# Designing a nanobody against a DUF3757 domain-containing protein

A proline, flanked by two more in a surface loop, is the landmark of this site on a DUF3757 domain-containing protein from the Telluria group. What should a nanobody place against it and the neighboring strands?

Target sequence: MKHAAAMLCAALATGGARAQKEEIVCPPAILASTTVTTAEGWEPVGGAAEYKLEHAQLFSGHPSDSVQVTPDESSKGKSLITQWRIKHEQAPEFWIGCAYRDTTVVLARKLDTHVSRCVARYDQSDGPPPGHLQSLTCS

Starting nanobody: QVQLAESGGGLVQPGGSLRLSCSASGGTSLPIYLGWYRQAPGKQRELVASIFGDGDPRTNYADSVKGRFTISRDNVEKRVYLEMNNLKPEDTAVYYCNAFQGFQYYWGQGTQVTVSS

In silico complex, binder last:
């Protein structure tokens, strides 16, 4: 009688998924231009400017709908810490973005559905909040 | 949304003292950053004092008030205070309570402090 070893190599269920942090690097500045599409009788002039990074923002749904998620805020030494706990049952998708001073432009990307937390850290040593964004991680 | 209300302003003679109080409502806890600003007639609003953090808070003071003014926070009563001692005529201004929350600044309506002999 030959051994029929059933070679069902079921992939071993490794006990919890490896916790994976993704560092998101916001550009410290963006160069953007403005297009004016409705100005009958007028000629638009100018519209290019550089905008400096201000803060990270979590969105519930696509950022064009402008539903911002309020973070939990805390301090550690001279740092402002903002944290979002993400419950994917509360919205069909979540987006993380980099917001810039003096513009409504946001650089945003969709978060993977297994991401449950984002943390941003700001250096406050130079003045009042929000200070300077030092890191943004999602896991 | 946090809502701020100041109290404790008034008329005082030079060298006198006042204690300003600011109540914060509309949230479960006092914001992590709070401050007092002031604006005299014809001048820009300026920072007087700020407090950052709740456990081991860090304070900051304008040079013109350092040593005379003390900012503090009461996390239980959700209030921020400004103790003002050795008041001078140049301290005459409307004093505003200020908070940072959710990448926005919130302001009270202000309380008048007048230092006059």
């Amino acid at each position: 009688m030959k051994h029929a070893a059933a070679m069902l190599c079921a992939a071993l269920a490794t006990g919890g998924a490896r916790a994976q942090k993704e560092e998101i690097v916001c550009p410290p500045a963006i160069l953007a231009s403005t297009t004016v599409t409705t100005a009958e009788g007028w000629e638009p002039v100018g519209g290019a400017a550089e905008y400096k990074l201000e803060h990270a923002q979590l969105f519930s749904g696509h950022p064009s709908d402008s539903v911002q998620v309020t973070p939990d805020e805390s301090s550690k030494g001279k740092s402002l810490i903002t944290q979002w706990r993400i419950k994917h049952e509360q919205a069909p998708e979540f987006w993380i973005g980099c917001a810039y001073r003096d513009t409504t432009v946001v650089l945003a990307r969709k978060l993977d559905t297994h991401v449950s937390r984002c943390v941003a850290r700001y250096d406050q040593s130079d003045g009042p909040p929000p200070g300077h964004l030092q890191s943004l991680t999602c896991s | 949304q946090v809502q701020l209300a100041e109290s404790g302003g008034g008329l005082v003679q030079p060298g006198g003292s006042l204690r300003l109080s600011c109540s914060a409502s509309g949230g479960t806890s006092l914001p992590i950053y709070l401050g007092w600003y002031r604006q005299a007639p014809g001048k820009q609003r300026e920072l007087v004092a700020s407090i950052f953090g709740d456990g081991d808070p860090r304070t900051n003071y304008a040079d013109s008030v350092k040593g005379r003014f003390t900012i503090s926070r009461d996390n239980v009563e959700k209030r921020v205070y400004l103790e003002m001692n050795n008041l001078k005529p140049e301290d005459t201004a409307v004093y505003y309570c200020n908070a940072f929350q959710g990448f926005q600044y919130y302001w009270g309506q202000g309380t008048q402090v007048t230092v006059s002999s």

All structures and binding outcomes here are computed, with no experimental affinity measurements behind them. Numbering is sequential along each chain, and every substitution is in the binder.

At the start, the binder's CDR1 puts I32 against target S74 and S75, and Y33 against P128 and P129. In CDR2, F52 rests on target S75, S79, L80 and Q124, and R58 on K78. In CDR3, F100 covers target P129 and P130, while F103 meets H55, T82, Y122 and P130. The backbone of binder G102 hydrogen-bonds to target E73, and binder Y105 bonds to the backbone of P129.

## Y33F+D54G+F100D

Does Y33F+D54G+F100D make this binder stickier to the target?

Prediction: No, far less sticky.

No reliable pose emerges, so we reason from the old contacts. Binder Y33 and F100 cover the target's prolines, while D54 only grazes S75. A charged aspartate plausibly makes a poor partner for nonpolar proline rings, although its effect is not isolated.

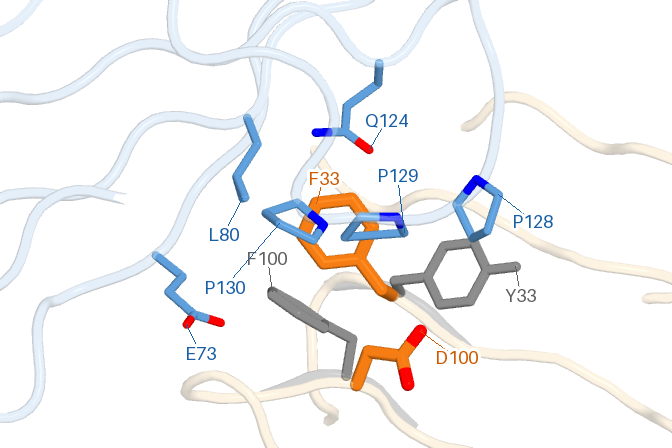
F100D and Y33F near target P128, P129 and P130, overlaid on the earlier pose, with old side chains gray, new ones orange and target residues blue. Only one of the repeated predictions is pictured each time, with dashes for its possible hydrogen bonds; only those that persist from model to model count as bonds in the text.

## F52G+G53R+D54S

Does F52G+G53R+D54S reduce binding to the target?

Prediction: Yes, it reduces it greatly.

This candidate cannot be placed with confidence. Glycine removes the CDR2 ring that lies across target S75, S79, L80 and Q124. That loss may be the cause, but the new arginine and serine, both at positions skimming target S75, could contribute.

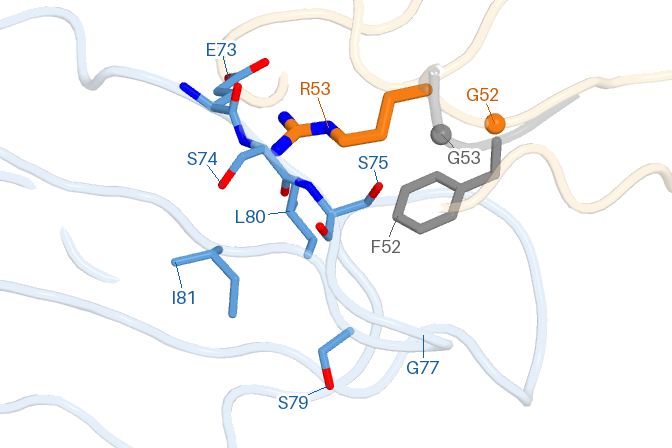
F52G and G53R overlaid on the earlier pose, near target S75, S79 and L80.

## Y33Q+Q101Y+F103Q

Is Y33Q+Q101Y+F103Q likely to strengthen binding?

Prediction: No, it probably weakens it sharply.

The pose is uncertain. Flexible, polar glutamines replace binder rings at the target's prolines and beside H55 and Y122, presumably giving up nonpolar packing. The new tyrosine replaces a residue that hardly reaches target E73.

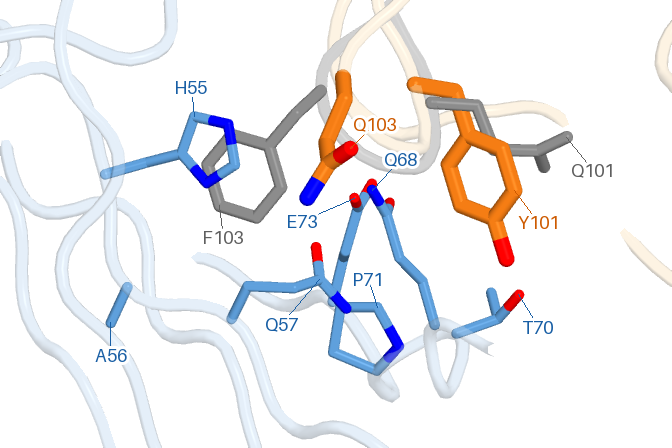
F103Q and Q101Y overlaid on the earlier pose, near target H55, P71 and E73.

## D54I+F103V

Could D54I+F103V give the binder a tighter hold on the target?

Prediction: No, a much looser hold.

Again there is no dependable pose. Valine is nonpolar but perhaps too short to span target H55, Y122 and P130 as phenylalanine does. D54I also removes a charge near target S75 and may share the blame.

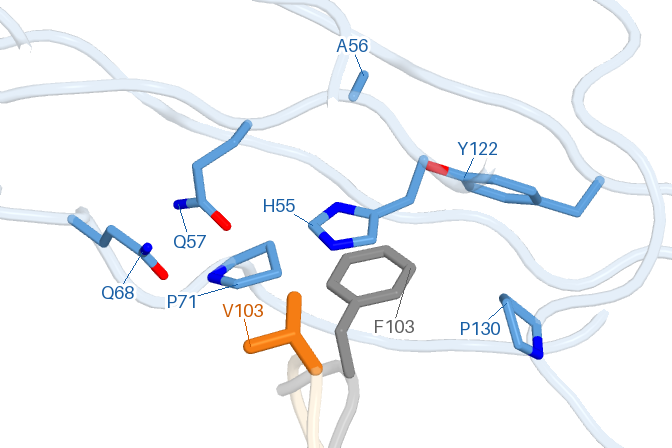
F103V overlaid on the earlier pose, near target H55, Y122 and P130.

## F52Y+R58G+G102S

Is binding gained or reduced with F52Y+R58G+G102S?

Prediction: Neither; it is about unchanged.

Binder Y52 keeps target S75, trades its other partners for K78 and P129, and hydrogen-bonds to the G127 backbone. Binder G58 largely lets go of K78, while S102 preserves the backbone bond to E73. Elsewhere, binder P57 gains target G77 and F103 gains L80. Gains and losses seem to cancel, and the starting nanobody remains the best design so far.

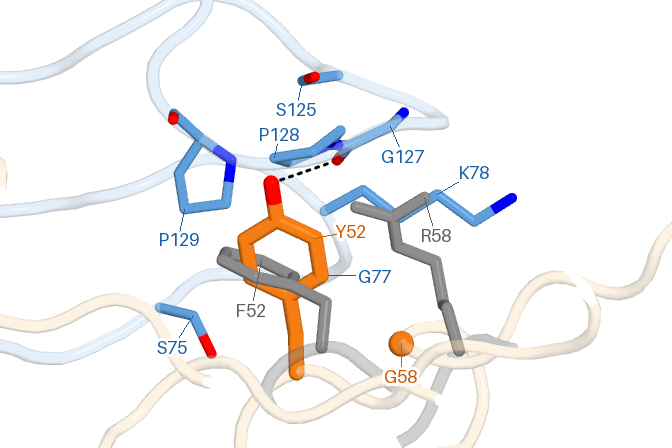
F52Y and R58G near target S75, K78, G127 and P129.

## Y33F+D54E

Is it true that Y33F+D54E would leave binding to the target unaffected?

Prediction: Yes, essentially unaffected.

Binder F33 keeps target P129 and exchanges P128 for Q124, while E54 still just brushes S75. Binder F52 gains K78, but I32 loses S75, F103 loses T82, and Y105 loses its hydrogen bond. Neither substitution is kept. The hydroxyl at position 33 looks dispensable, which points to F100D or D54G as the trouble in the first candidate.

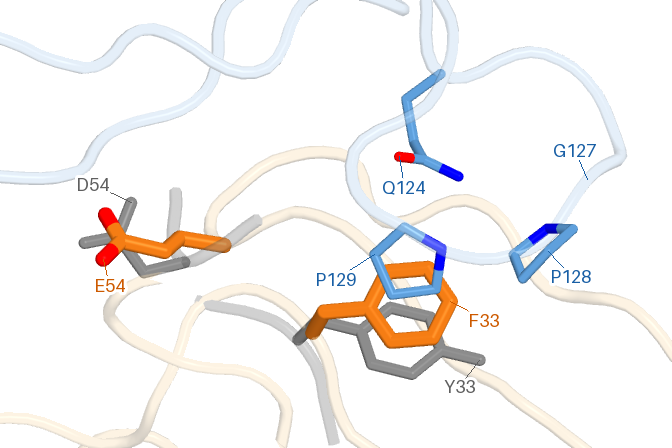
Y33F and D54E, with target Q124, P128 and P129.

## I32L+G102F

Does I32L+G102F make this binder stickier to the target?

Prediction: Yes, stickier.

Binder L32 adds target E73 to its contacts with S74 and S75. F102 retains the backbone bond to E73 and lays a ring on T70 and P71, where glycine has no side chain to offer. Covering more surface probably helps, though we cannot divide the credit. Both substitutions enter the best design so far.

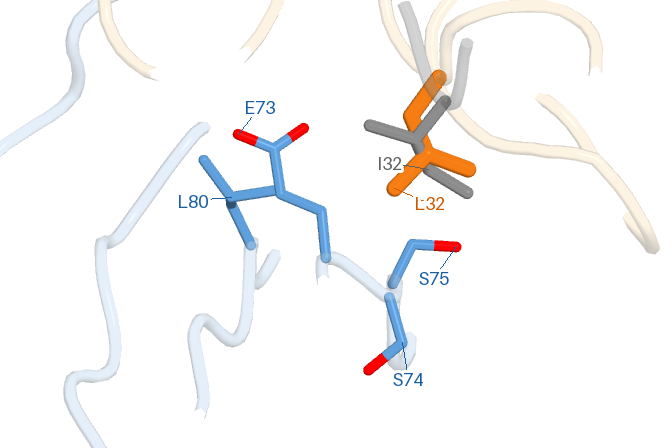
I32L beside target E73, S74 and S75.

## S29K+L30F+R58T

Does S29K+L30F+R58T reduce binding to the target?

Prediction: No, it increases it.

Binder S29 has no steady partner, whereas K29 forms a salt bridge with target D72. T58 still rests against target K78, without arginine's potentially repulsive positive charge. Position 30 makes no lasting contact before or after. Better charge matching is a reasonable but unseparated explanation, and all three substitutions join the best design so far.

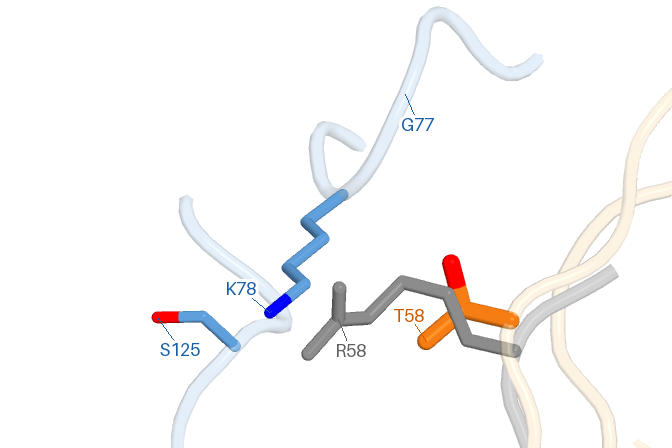
R58T near target G77, K78 and S125.

## F52I+G53E+Y105F

Is F52I+G53E+Y105F likely to strengthen binding?

Prediction: No, it probably weakens it greatly.

Binder F52 by now also touches target K78, but isoleucine retains only Q124. F105 stays on P129 without the hydroxyl that bonds to its backbone, and Y33 loses P128. E53 scarcely meets target S75. Binder D54 gains packing and a hydrogen bond there, apparently too little to compensate.

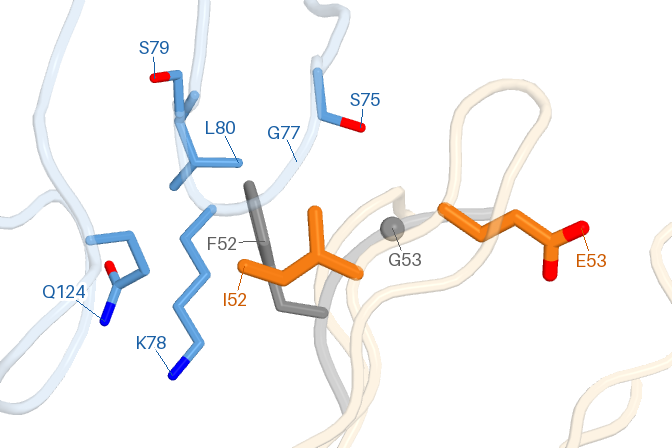
F52I and G53E near target S75, L80 and Q124.

## L32Q+Q101E+F102Y

Could L32Q+Q101E+F102Y give the binder a tighter hold on the target?

Prediction: No, a far looser hold.

Binder Q32 exchanges target E73 for L80 and hydrogen-bonds to S75. Y102 keeps T70, P71 and the backbone bond but stops packing against E73, and T58 loses K78. E101, still marginal, brings negative charge near that same target glutamate. Lost packing and repulsion may both matter.

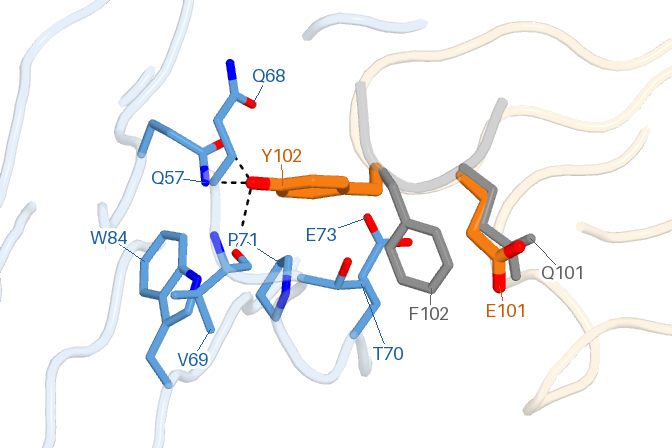
F102Y and Q101E near target T70, P71 and E73.

## Y33W+F52Y+Q101L

Is binding gained or reduced with Y33W+F52Y+Q101L?

Prediction: Reduced, and by a wide margin.

Binder W33 keeps its prolines and adds target G127. Y52 retains its packing and adds hydrogen bonds to the backbones of S79 and L80, while L101 remains at the edge of E73. These contacts do not explain the drop.

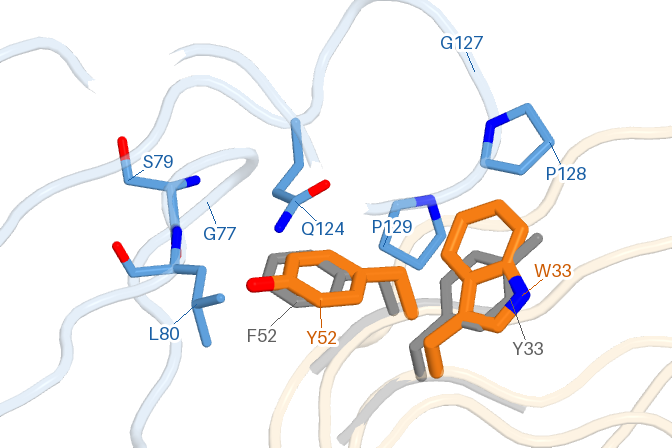
F52Y and Y33W near target S79, L80, P128 and P129.

## F52P+D54F+F100Y

Is it true that F52P+D54F+F100Y would leave binding to the target unaffected?

Prediction: No, binding would drop steeply.

No trustworthy pose appears. Proline removes the broad ring at binder position 52 and may distort CDR2. We cannot separate that from the added bulk near target S75 or the added hydroxyl near P129 and P130.

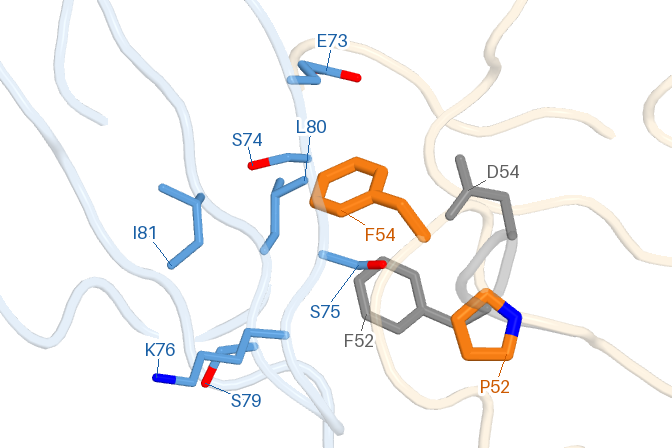
F52P and D54F overlaid on the earlier pose, near target S75, S79 and L80.

## Y33T+F52V

Does Y33T+F52V make this binder stickier to the target?

Prediction: No, much less sticky.

The placement is unresolved. Both binder rings give way to short, branched side chains, which probably cannot cover the target's prolines and the surface around L80 as fully.

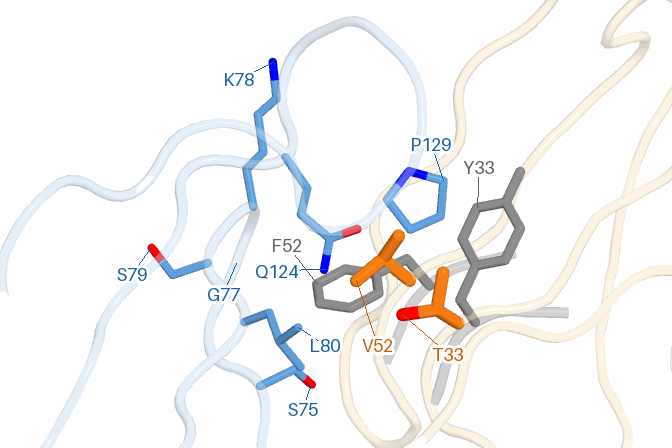
F52V and Y33T near target L80, Q124 and P129.

## Q101R+F103Y

Does Q101R+F103Y reduce binding to the target?

Prediction: Yes, it reduces it.

Binder Y103 adds packing with target T82 and W84, plus hydrogen bonds to T82, Y122 and the A56 backbone. However, Y33 loses P128, T58 loses K78, and R101 forms no salt bridge with E73. The new bonds may not repay those losses and the cost of burying a hydroxyl.

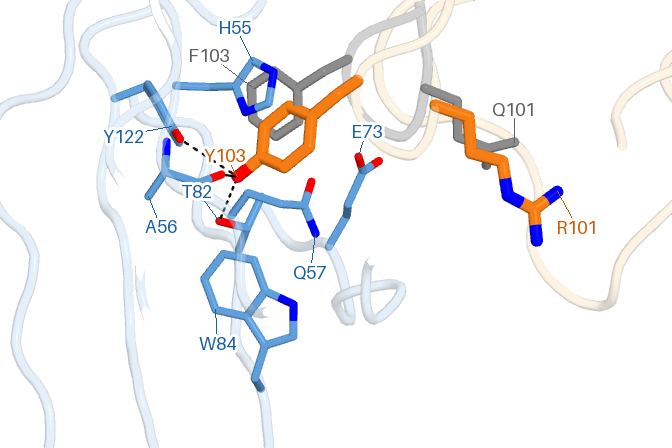
F103Y and Q101R near target H55, E73, T82 and Y122.

## F52Y+G53S+F100H

Is F52Y+G53S+F100H likely to strengthen binding?

Prediction: No, it probably weakens it severely.

Binder Y52 bonds to the target's S79 backbone but stops packing on S79 and K78, and T58 also loses K78. S53 gains a hydrogen bond to S75. H100 still covers P129 and P130, though its more polar ring may suit them less well. Since an earlier candidate tolerates F52Y, tyrosine alone is not clearly responsible.

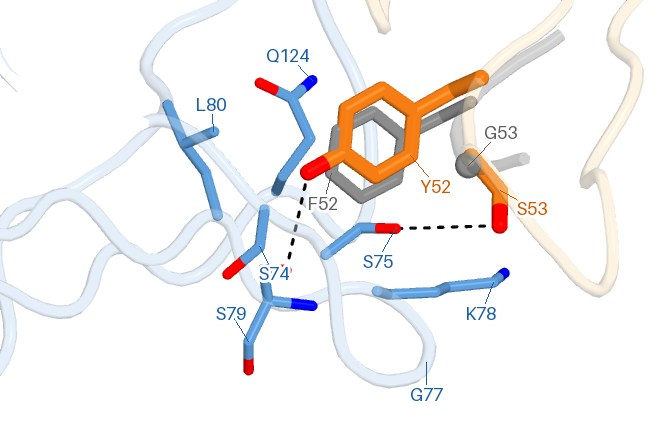
F52Y and G53S near target S75, K78 and S79.

## What this target wants

The best design overall carries S29K+L30F+I32L+R58T+G102F. It is predicted to bind far better than the start, with moderate confidence in the modelled interface.

Final nanobody: QVQLAESGGGLVQPGGSLRLSCSASGGTKFPLYLGWYRQAPGKQRELVASIFGDGDPTTNYADSVKGRFTISRDNVEKRVYLEMNNLKPEDTAVYYCNAFQFFQYYWGQGTQVTVSS

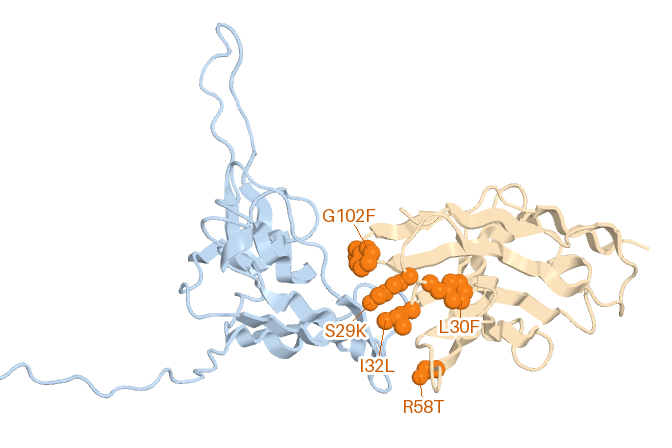
The final complex, with the target pale blue, the binder pale orange and side chains that differ from the start as orange spheres.

The predictions favor an aromatic core on the binder: Y33 and F100 over the target's prolines, F52 across S75, L80 and Q124, and F103 against H55, Y122 and P130. Around it, they favor L32 along target E73 to S75, F102 over T70 and P71, K29 paired with D72, an uncharged T58 beside K78, and Y105 bonded to the P129 backbone.

They disfavor candidates that swap the core rings for small or more polar side chains, with tyrosine at 52 tolerated only once. Binder G53 and Q101 are safest left alone, and position 54 kept acidic, though these lessons all come from combined substitutions. Extra hydrogen bonds repeatedly fail to improve predicted binding, so preserve the packing first.